A tryptophan lies on the strands of this binding site, surrounded by charged side chains, next to a helix that offers a phenylalanine, a tyrosine and several polar groups. The site belongs to the target, a HicB family antitoxin from a Pseudomonadota toxin-antitoxin system, and the sequence here may be just one domain of the protein.

Target sequence: MSSMNYKGYTARIEFDEGDGIFWGKVLGLPATTSISFEGDTVAKLTRDFHNAVDFYITDCAQSGKEPLKPASGKLMLRVGPEVHSAALIAAQAHGVSLNQWAAKVLQEAALV

Starting minibinder, 73 residues: SRAKVEAVLQRLARRLIRMQRRFKENGNEDEVFRWFSFELRRLLKRGEIDEDEFEAAMRILREHGAFYVLLLQ

At the start, the binder's first helix lies across target Trp23 and its neighbours, while the second helix faces the target helix carrying Asp48, Asn51 and Phe55. Each design makes substitutions in the parent, meaning the best binder so far, and is compared with it. All structures and effects on binding come from computation, and none has been measured by experiment.

## Design 1: F23Y+E39Q

After F23Y+E39Q, predicted binding to the target is reduced. Binder Phe23, on the first helix, rests against target Arg12, Trp23, Lys25 and Leu27. Tyrosine loses the Arg12 contact, perhaps because its hydroxyl is hard to accommodate. Binder position 39, on the second helix, only grazes target Ser36 as either glutamate or glutamine, but it could still share the blame. The starting design remains the parent.

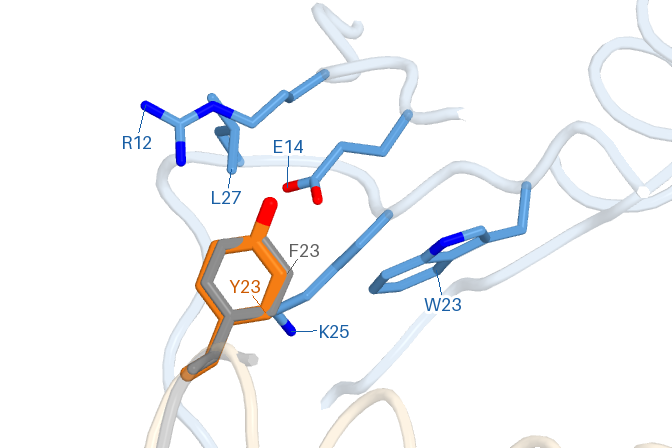
F23Y, with the old side chain in gray, the new one in orange, and target residues including Arg12, Trp23, Lys25 and Leu27 in blue. The close-ups each come from a single predicted structure, whose polar contacts are dashed; the text counts only contacts that most of the models share.

## Design 2: R18M+R42M

With R18M+R42M, the binder is expected to bind much less strongly. On the first helix, binder Arg18 forms salt bridges with target Asp16, Asp19 and Glu38. On the second, binder Arg42 pairs with target Asp48 and hydrogen-bonds to target Asn51. The methionines keep much of the packing, including that against target Trp23 and Phe55, but make none of these polar links. Nonpolar bulk alone seems inadequate at one or both positions.

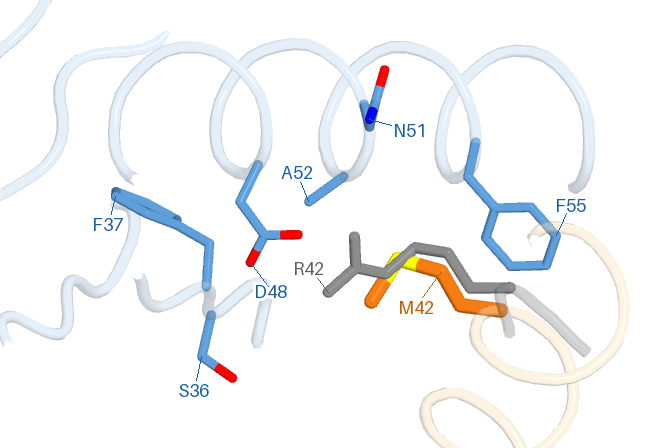
R42M beside target Asp48, Asn51, Ala52 and Phe55.

## Design 3: M19E+R42V

As far as predicted binding goes, M19E+R42V is very detrimental. The variant cannot be placed reliably on the target, so only the parent's contacts offer clues. Glutamate puts a charge where binder Met19, on the first helix, lies against target Trp23 and Lys25. Valine has neither the length nor the polar tip with which binder Arg42 reaches target Asp48 and Asn51.

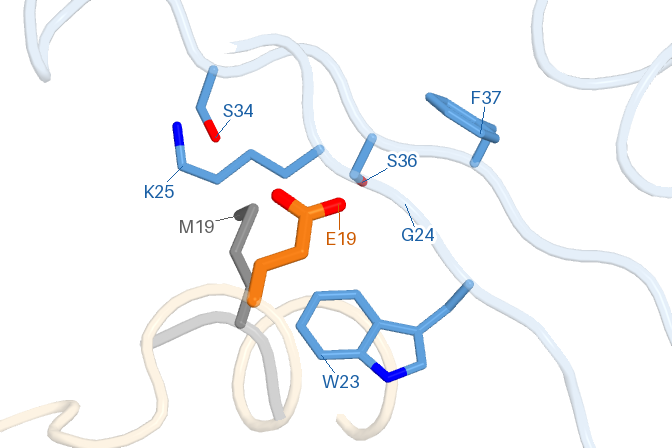
M19E laid onto the parent's pose, near target Trp23, Lys25, Ser34 and Ser36.

## Design 4: R18S+R42E

Next to the parent, the R18S+R42E variant is predicted to bind far worse. Again no dependable complex emerges. Serine is uncharged and probably too short to engage the acidic target residues around binder Arg18, while glutamate at position 42 would face target Asp48 with a like charge. Both are plausible causes.

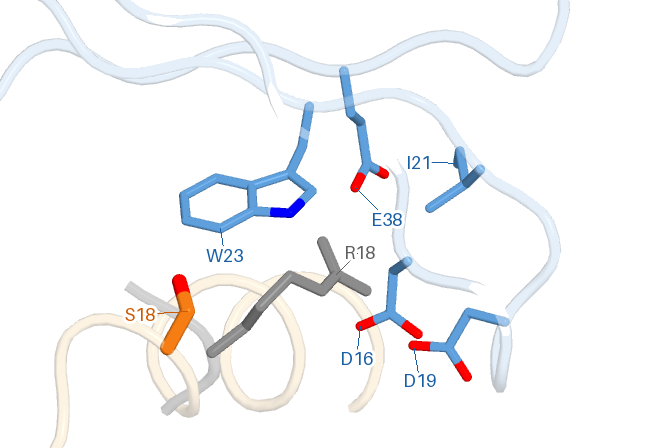
R18S laid onto the parent's pose, near target Asp16, Asp19, Trp23 and Glu38.

## Design 5: M19Y+R46S

Binding after M19Y+R46S is computed to be weaker. Binder Tyr19 keeps methionine's contacts with target Trp23 and Lys25 and adds a hydrogen bond to target Ser34. On the second helix, binder Ser46 gives up arginine's salt bridge to target Asp48 and its contact with target Asn51. Binder Arg15 also loses a hydrogen bond to the backbone of target Ser36. The ring may be too bulky here, although its effect cannot be separated from that of R46S.

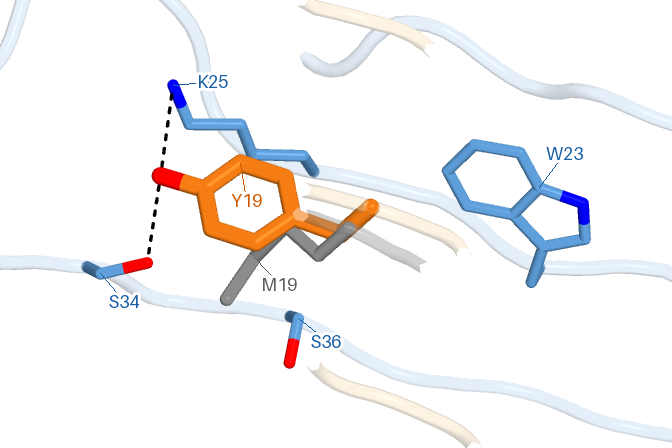
M19Y among target Trp23, Lys25, Ser34 and Ser36.

## Design 6: R15L+R22A

If the binder carries R15L+R22A, it is predicted to bind more strongly. Both positions are on the first helix. Leucine trades the links from binder Arg15 to target Ser36 and Glu38 for contact with target Trp23. Binder Ala22 still touches that tryptophan, shedding both a salt bridge to target Glu14 and a close approach to the like-charged target Arg12. Binder Trp35 gains a hydrogen bond to target Ser36. A more nonpolar cover over the target's indole ring may explain the gain. This design becomes the parent.

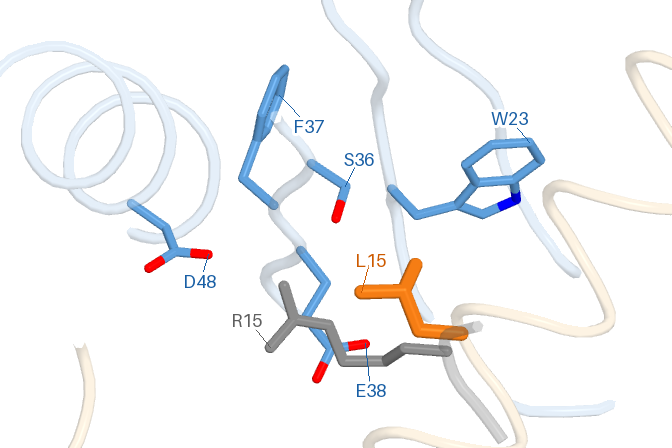
R15L beside target Trp23, Ser36 and Glu38.

## Design 7: L15R+R34N

For modelled binding, L15R+R34N is detrimental. The restored binder Arg15 recovers its salt bridge to target Glu38, but leucine's contact with target Trp23 is gone. Binder Arg34, on the second helix, only brushes target Thr32, and asparagine there makes no lasting contact. The larger change is at position 15, which suggests that covering the tryptophan is worth more than this ion pair.

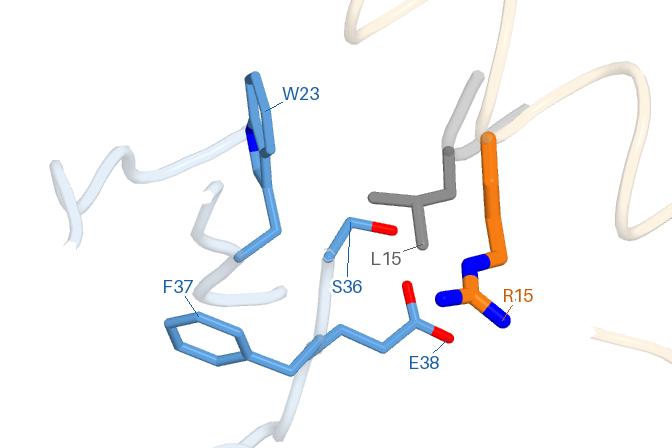
L15R near target Trp23, Ser36, Phe37 and Glu38.

## Design 8: M19I+H64R

Compared with the parent, the M19I+H64R variant is predicted to bind better. Binder Ile19 stays against target Trp23 and Lys25, dropping methionine's contact with target Ser36. Position 64, on the binder's third helix, has no stable target contact before or after. Elsewhere, binder Arg11 comes to rest on target Glu38, and binder Glu25 loses its salt bridge to target Lys25. The stiffer, branched isoleucine may fit more snugly, but the contacts do not clearly explain the gain. Both substitutions pass into the new parent.

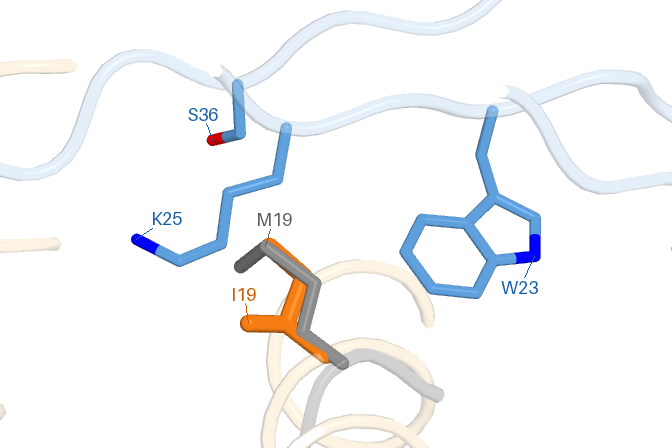
M19I beside target Trp23, Lys25 and Ser36.

## Design 9: I19E+E39P

After I19E+E39P, predicted binding falls sharply. Binder Glu19 looks well connected, with a salt bridge to target Lys25 and hydrogen bonds to target Ser34 and Ser36. Yet stripping water from a carboxylate beside target Trp23 may cost more than those bonds return. Proline removes the hydrogen bond that binder Glu39 makes to target Ser36 in the parent, and it may also distort the second helix.

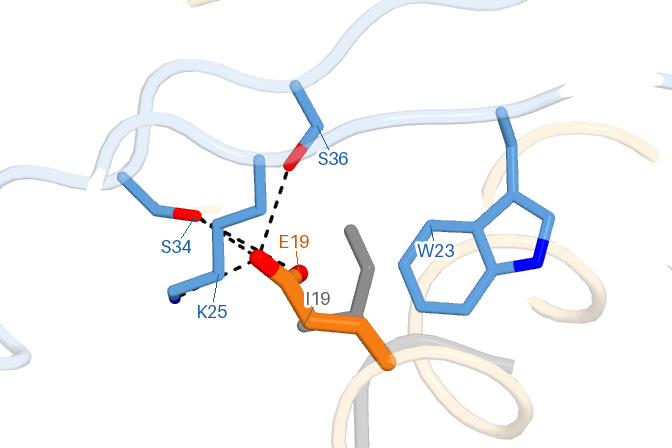
I19E among target Trp23, Lys25, Ser34 and Ser36.

## Design 10: V32M+L40I

With V32M+L40I, the binder is expected to bind about as strongly as before. Neither of these second-helix positions keeps in contact with the target, and both stay hydrophobic. Binder Arg14 loses a salt bridge to target Asp19, and binder Arg46 a hydrogen bond to target Asn51, at no evident cost. The parent is kept.

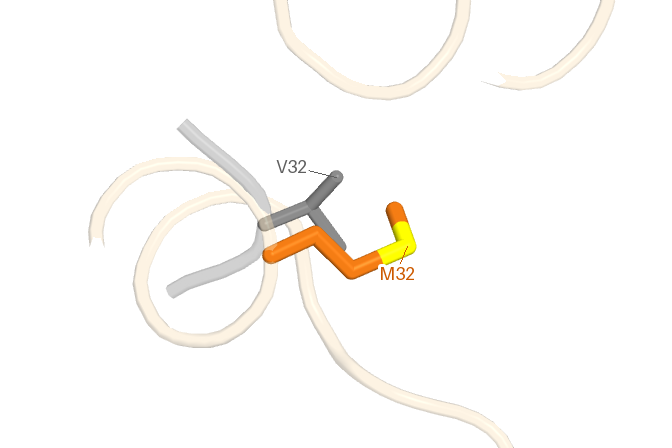
V32M, with no target residue close enough to be drawn.

## Design 11: R14K+E39H

In terms of predicted binding, R14K+E39H is detrimental. Binder Lys14, on the first helix, preserves the salt bridge to target Asp19, and binder His39 still hydrogen-bonds to target Ser36 while pressing against it. However, binder Arg42 loses its hydrogen bond to that serine's backbone, and binder Arg46 loses its bond to target Asn51. The histidine ring may be disturbing the polar network around it.

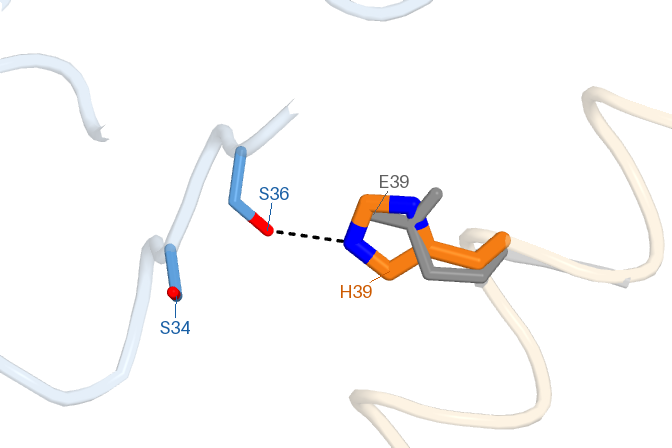
E39H next to target Ser34 and Ser36.

## Design 12: Q20M+R46A

Next to the parent, the Q20M+R46A variant is modelled as binding about equally well. Binder position 20, on the first helix, does not engage the target in either form. Binder Ala46 forfeits the salt bridge to target Asp48 and only skims target Asn51. Binder Arg46 therefore looks dispensable, which points to M19Y as the likelier problem in design 5. Neither substitution is kept.

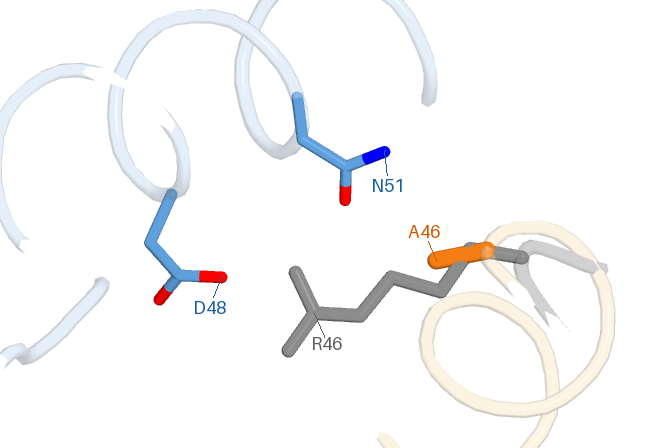
R46A near target Asp48 and Asn51.

## Design 13: R18Y+K45A

Predicted binding after R18Y+K45A is essentially unchanged. Binder Tyr18 loses arginine's salt bridges but lies against target Asp16, Asp19, Ile21 and Trp23, hydrogen-bonding to Asp19. This broader packing may make up for the lost charge, as may the switch of binder Arg14 from target Asp19 to Glu38. On the second helix, binder Ala45 touches target Phe55 as lysine does, so charge seems unnecessary there. The parent stays.

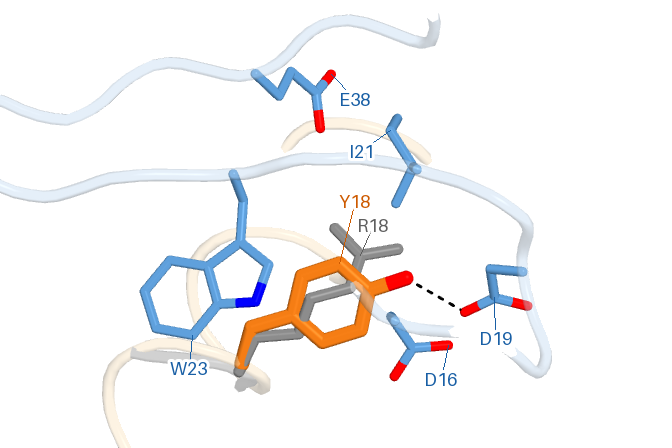
R18Y among target Asp16, Asp19, Ile21, Trp23 and Glu38.

## Design 14: F23D+E39L

If the binder carries F23D+E39L, it is predicted to bind less strongly. Binder Asp23 forms salt bridges with target Arg12 and Lys25, but gives up phenylalanine's packing across those residues and target Trp23 and Leu27. Binder Leu39 loses the hydrogen bond to target Ser36. Ion pairs appear to be a poor exchange for the aromatic ring, though the change at 39 may contribute.

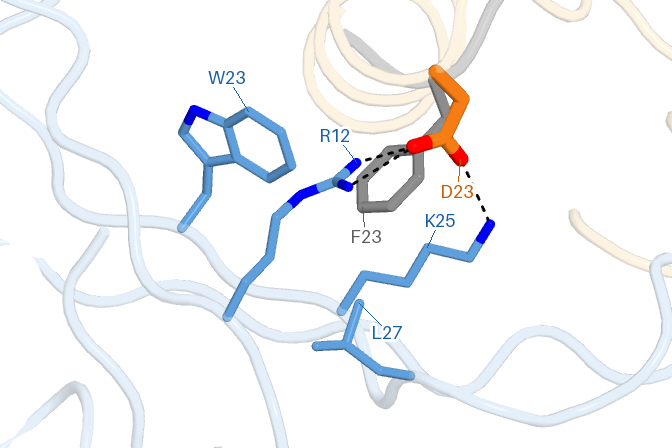
F23D beside target Arg12, Trp23, Lys25 and Leu27.

## Design 15: A22K+R41D

As far as computed binding goes, A22K+R41D is roughly neutral. Binder Lys22 behaves like the original arginine, touching target Trp23 and pairing with target Glu14 while close to target Arg12. On the second helix, binder Asp41 replaces a salt bridge to target Asp59 with a like-charge approach, yet still contacts target Phe55. Either these charges matter little or their effects cancel. The parent is retained.

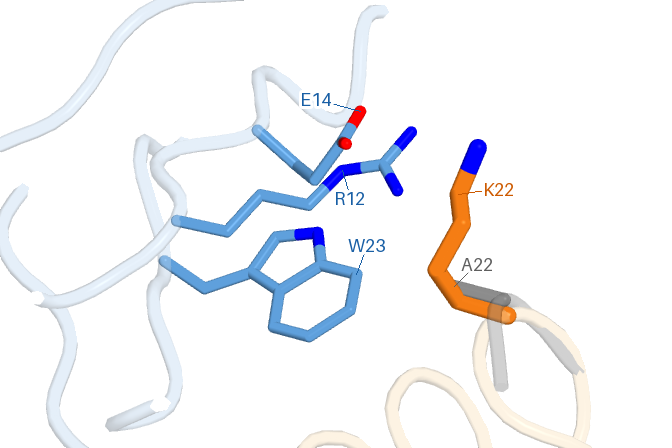
A22K near target Arg12, Glu14 and Trp23.

## Design 16: I19L+R42H

Set against the parent, the I19L+R42H variant is predicted to bind far worse. There is no trustworthy bound structure to inspect. Leucine is a conservative replacement at 19, so suspicion falls mainly on position 42. In the parent, binder Arg42 links the backbone of target Ser36 to target Asp48 and Asn51 while lying on target Ala52 and Phe55. A shorter, mostly neutral histidine is unlikely to span them all.

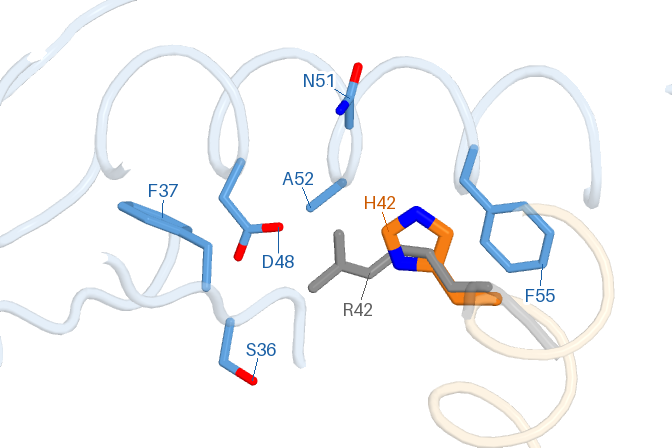
R42H with target Ser36, Asp48, Asn51, Ala52 and Phe55.

## Design 17: F23W+R42F

After F23W+R42F, expected binding is greatly reduced, and the binder's placement is again uncertain. Phenylalanine at 42 could offer packing but none of arginine's side-chain hydrogen bonds or charge. Tryptophan at binder position 23 may also crowd the patch around target Lys25 and Leu27. The result resembles those of the earlier designs that replace binder Arg42.

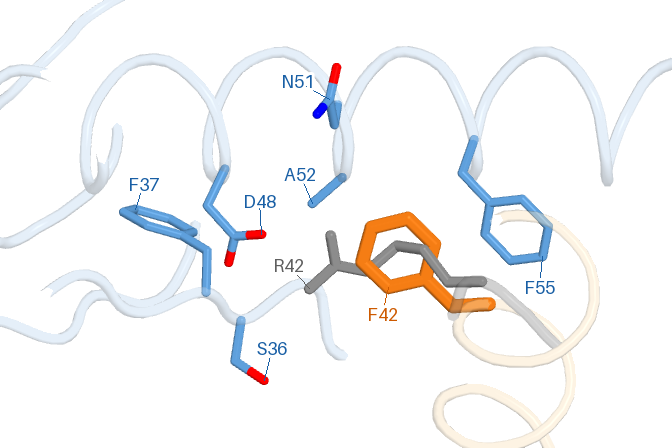
R42F with target Ser36, Phe37, Asp48, Asn51 and Phe55.

## Design 18: A22L+E25D

With A22L+E25D, the binder is predicted to bind about as strongly as the parent. Binder Leu22 reaches target Arg12 and Glu14 as well as Trp23, but neighbouring binder Phe23 loses contact with target Arg12 and Trp23, so the packing may simply be redistributed. In the binder's loop, Glu25 only grazes target Lys25, and aspartate is just as marginal at target Ala31. The parent stands.

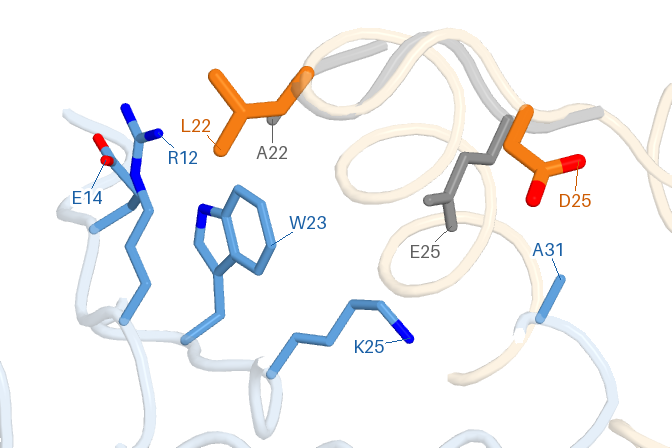
A22L+E25D near target Arg12, Glu14, Trp23, Lys25 and Ala31.

## Design 19: A22Q+R46H

For predicted binding, A22Q+R46H is about neutral. Binder Gln22 lies against target Arg12 and Trp23. Binder His46 keeps a hydrogen bond to target Asn51 without the salt bridge to target Asp48. This agrees with the tolerance already seen at both positions, and neither substitution is carried forward.

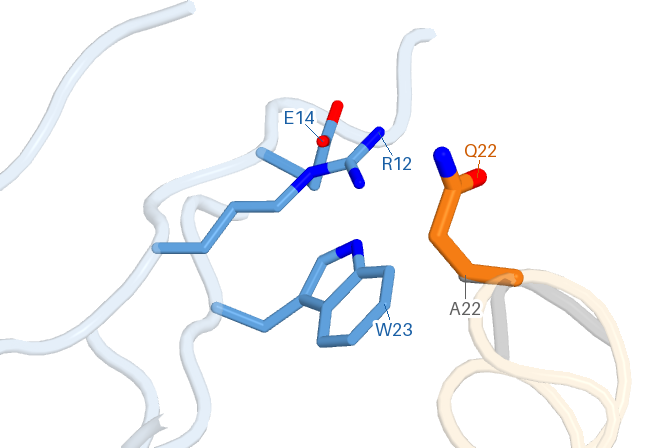
A22Q beside target Arg12, Glu14 and Trp23.

## What the target wants

The best binder is design 8, which differs from the start by R15L+M19I+R22A+H64R. It is predicted to bind far better than the starting design, with a confidently modelled interface.

Final sequence: SRAKVEAVLQRLARLLIRIQRAFKENGNEDEVFRWFSFELRRLLKRGEIDEDEFEAAMRILRERGAFYVLLLQ

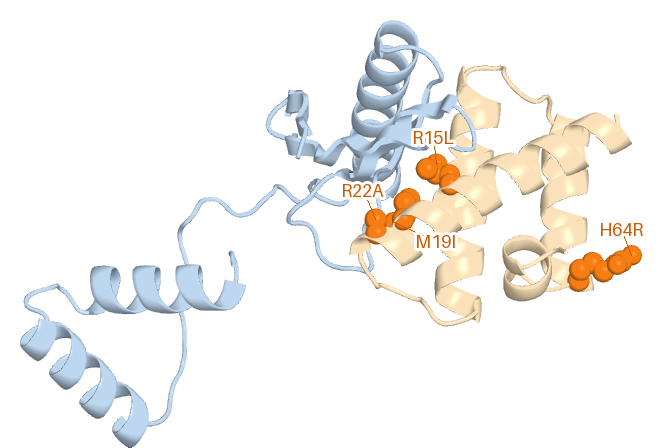
The final complex, with the target in pale blue, the binder in pale orange and the side chains that differ from the start as orange spheres.

On the binder's first helix, the predictions favor a nonpolar cover for target Trp23, made of binder Leu15, Ile19, Ala22 and Phe23. Position 22 is the forgiving one, also accepting lysine, leucine or glutamine. Beside this patch, binder Arg11, Arg14 and Arg18 meet the acidic rim of target Asp16, Asp19 and Glu38, although a tyrosine that packs and hydrogen-bonds can serve at 18.

On the second helix, the predictions favor keeping binder Arg42 above all. Its charged tip engages target Ser36, Asp48 and Asn51, and its side chain lies against target Ala52 and Phe55. Every design that replaces it is predicted to bind far worse, though each carries a second substitution too. Binder Phe38 covers target Phe55 and Tyr56 but is never varied, and binder Glu39 hydrogen-bonds to target Ser36, with every design that changes it faring worse. The positive charges at binder positions 41, 45 and 46 appear optional.

The predictions argue against glutamate or tyrosine at binder position 19, a return to arginine at 15, aspartate or a larger ring at 23, and proline at 39, with the caution that all of these come from paired substitutions. Around target Trp23, they generally favor well-fitted nonpolar side chains over extra salt bridges and hydrogen bonds.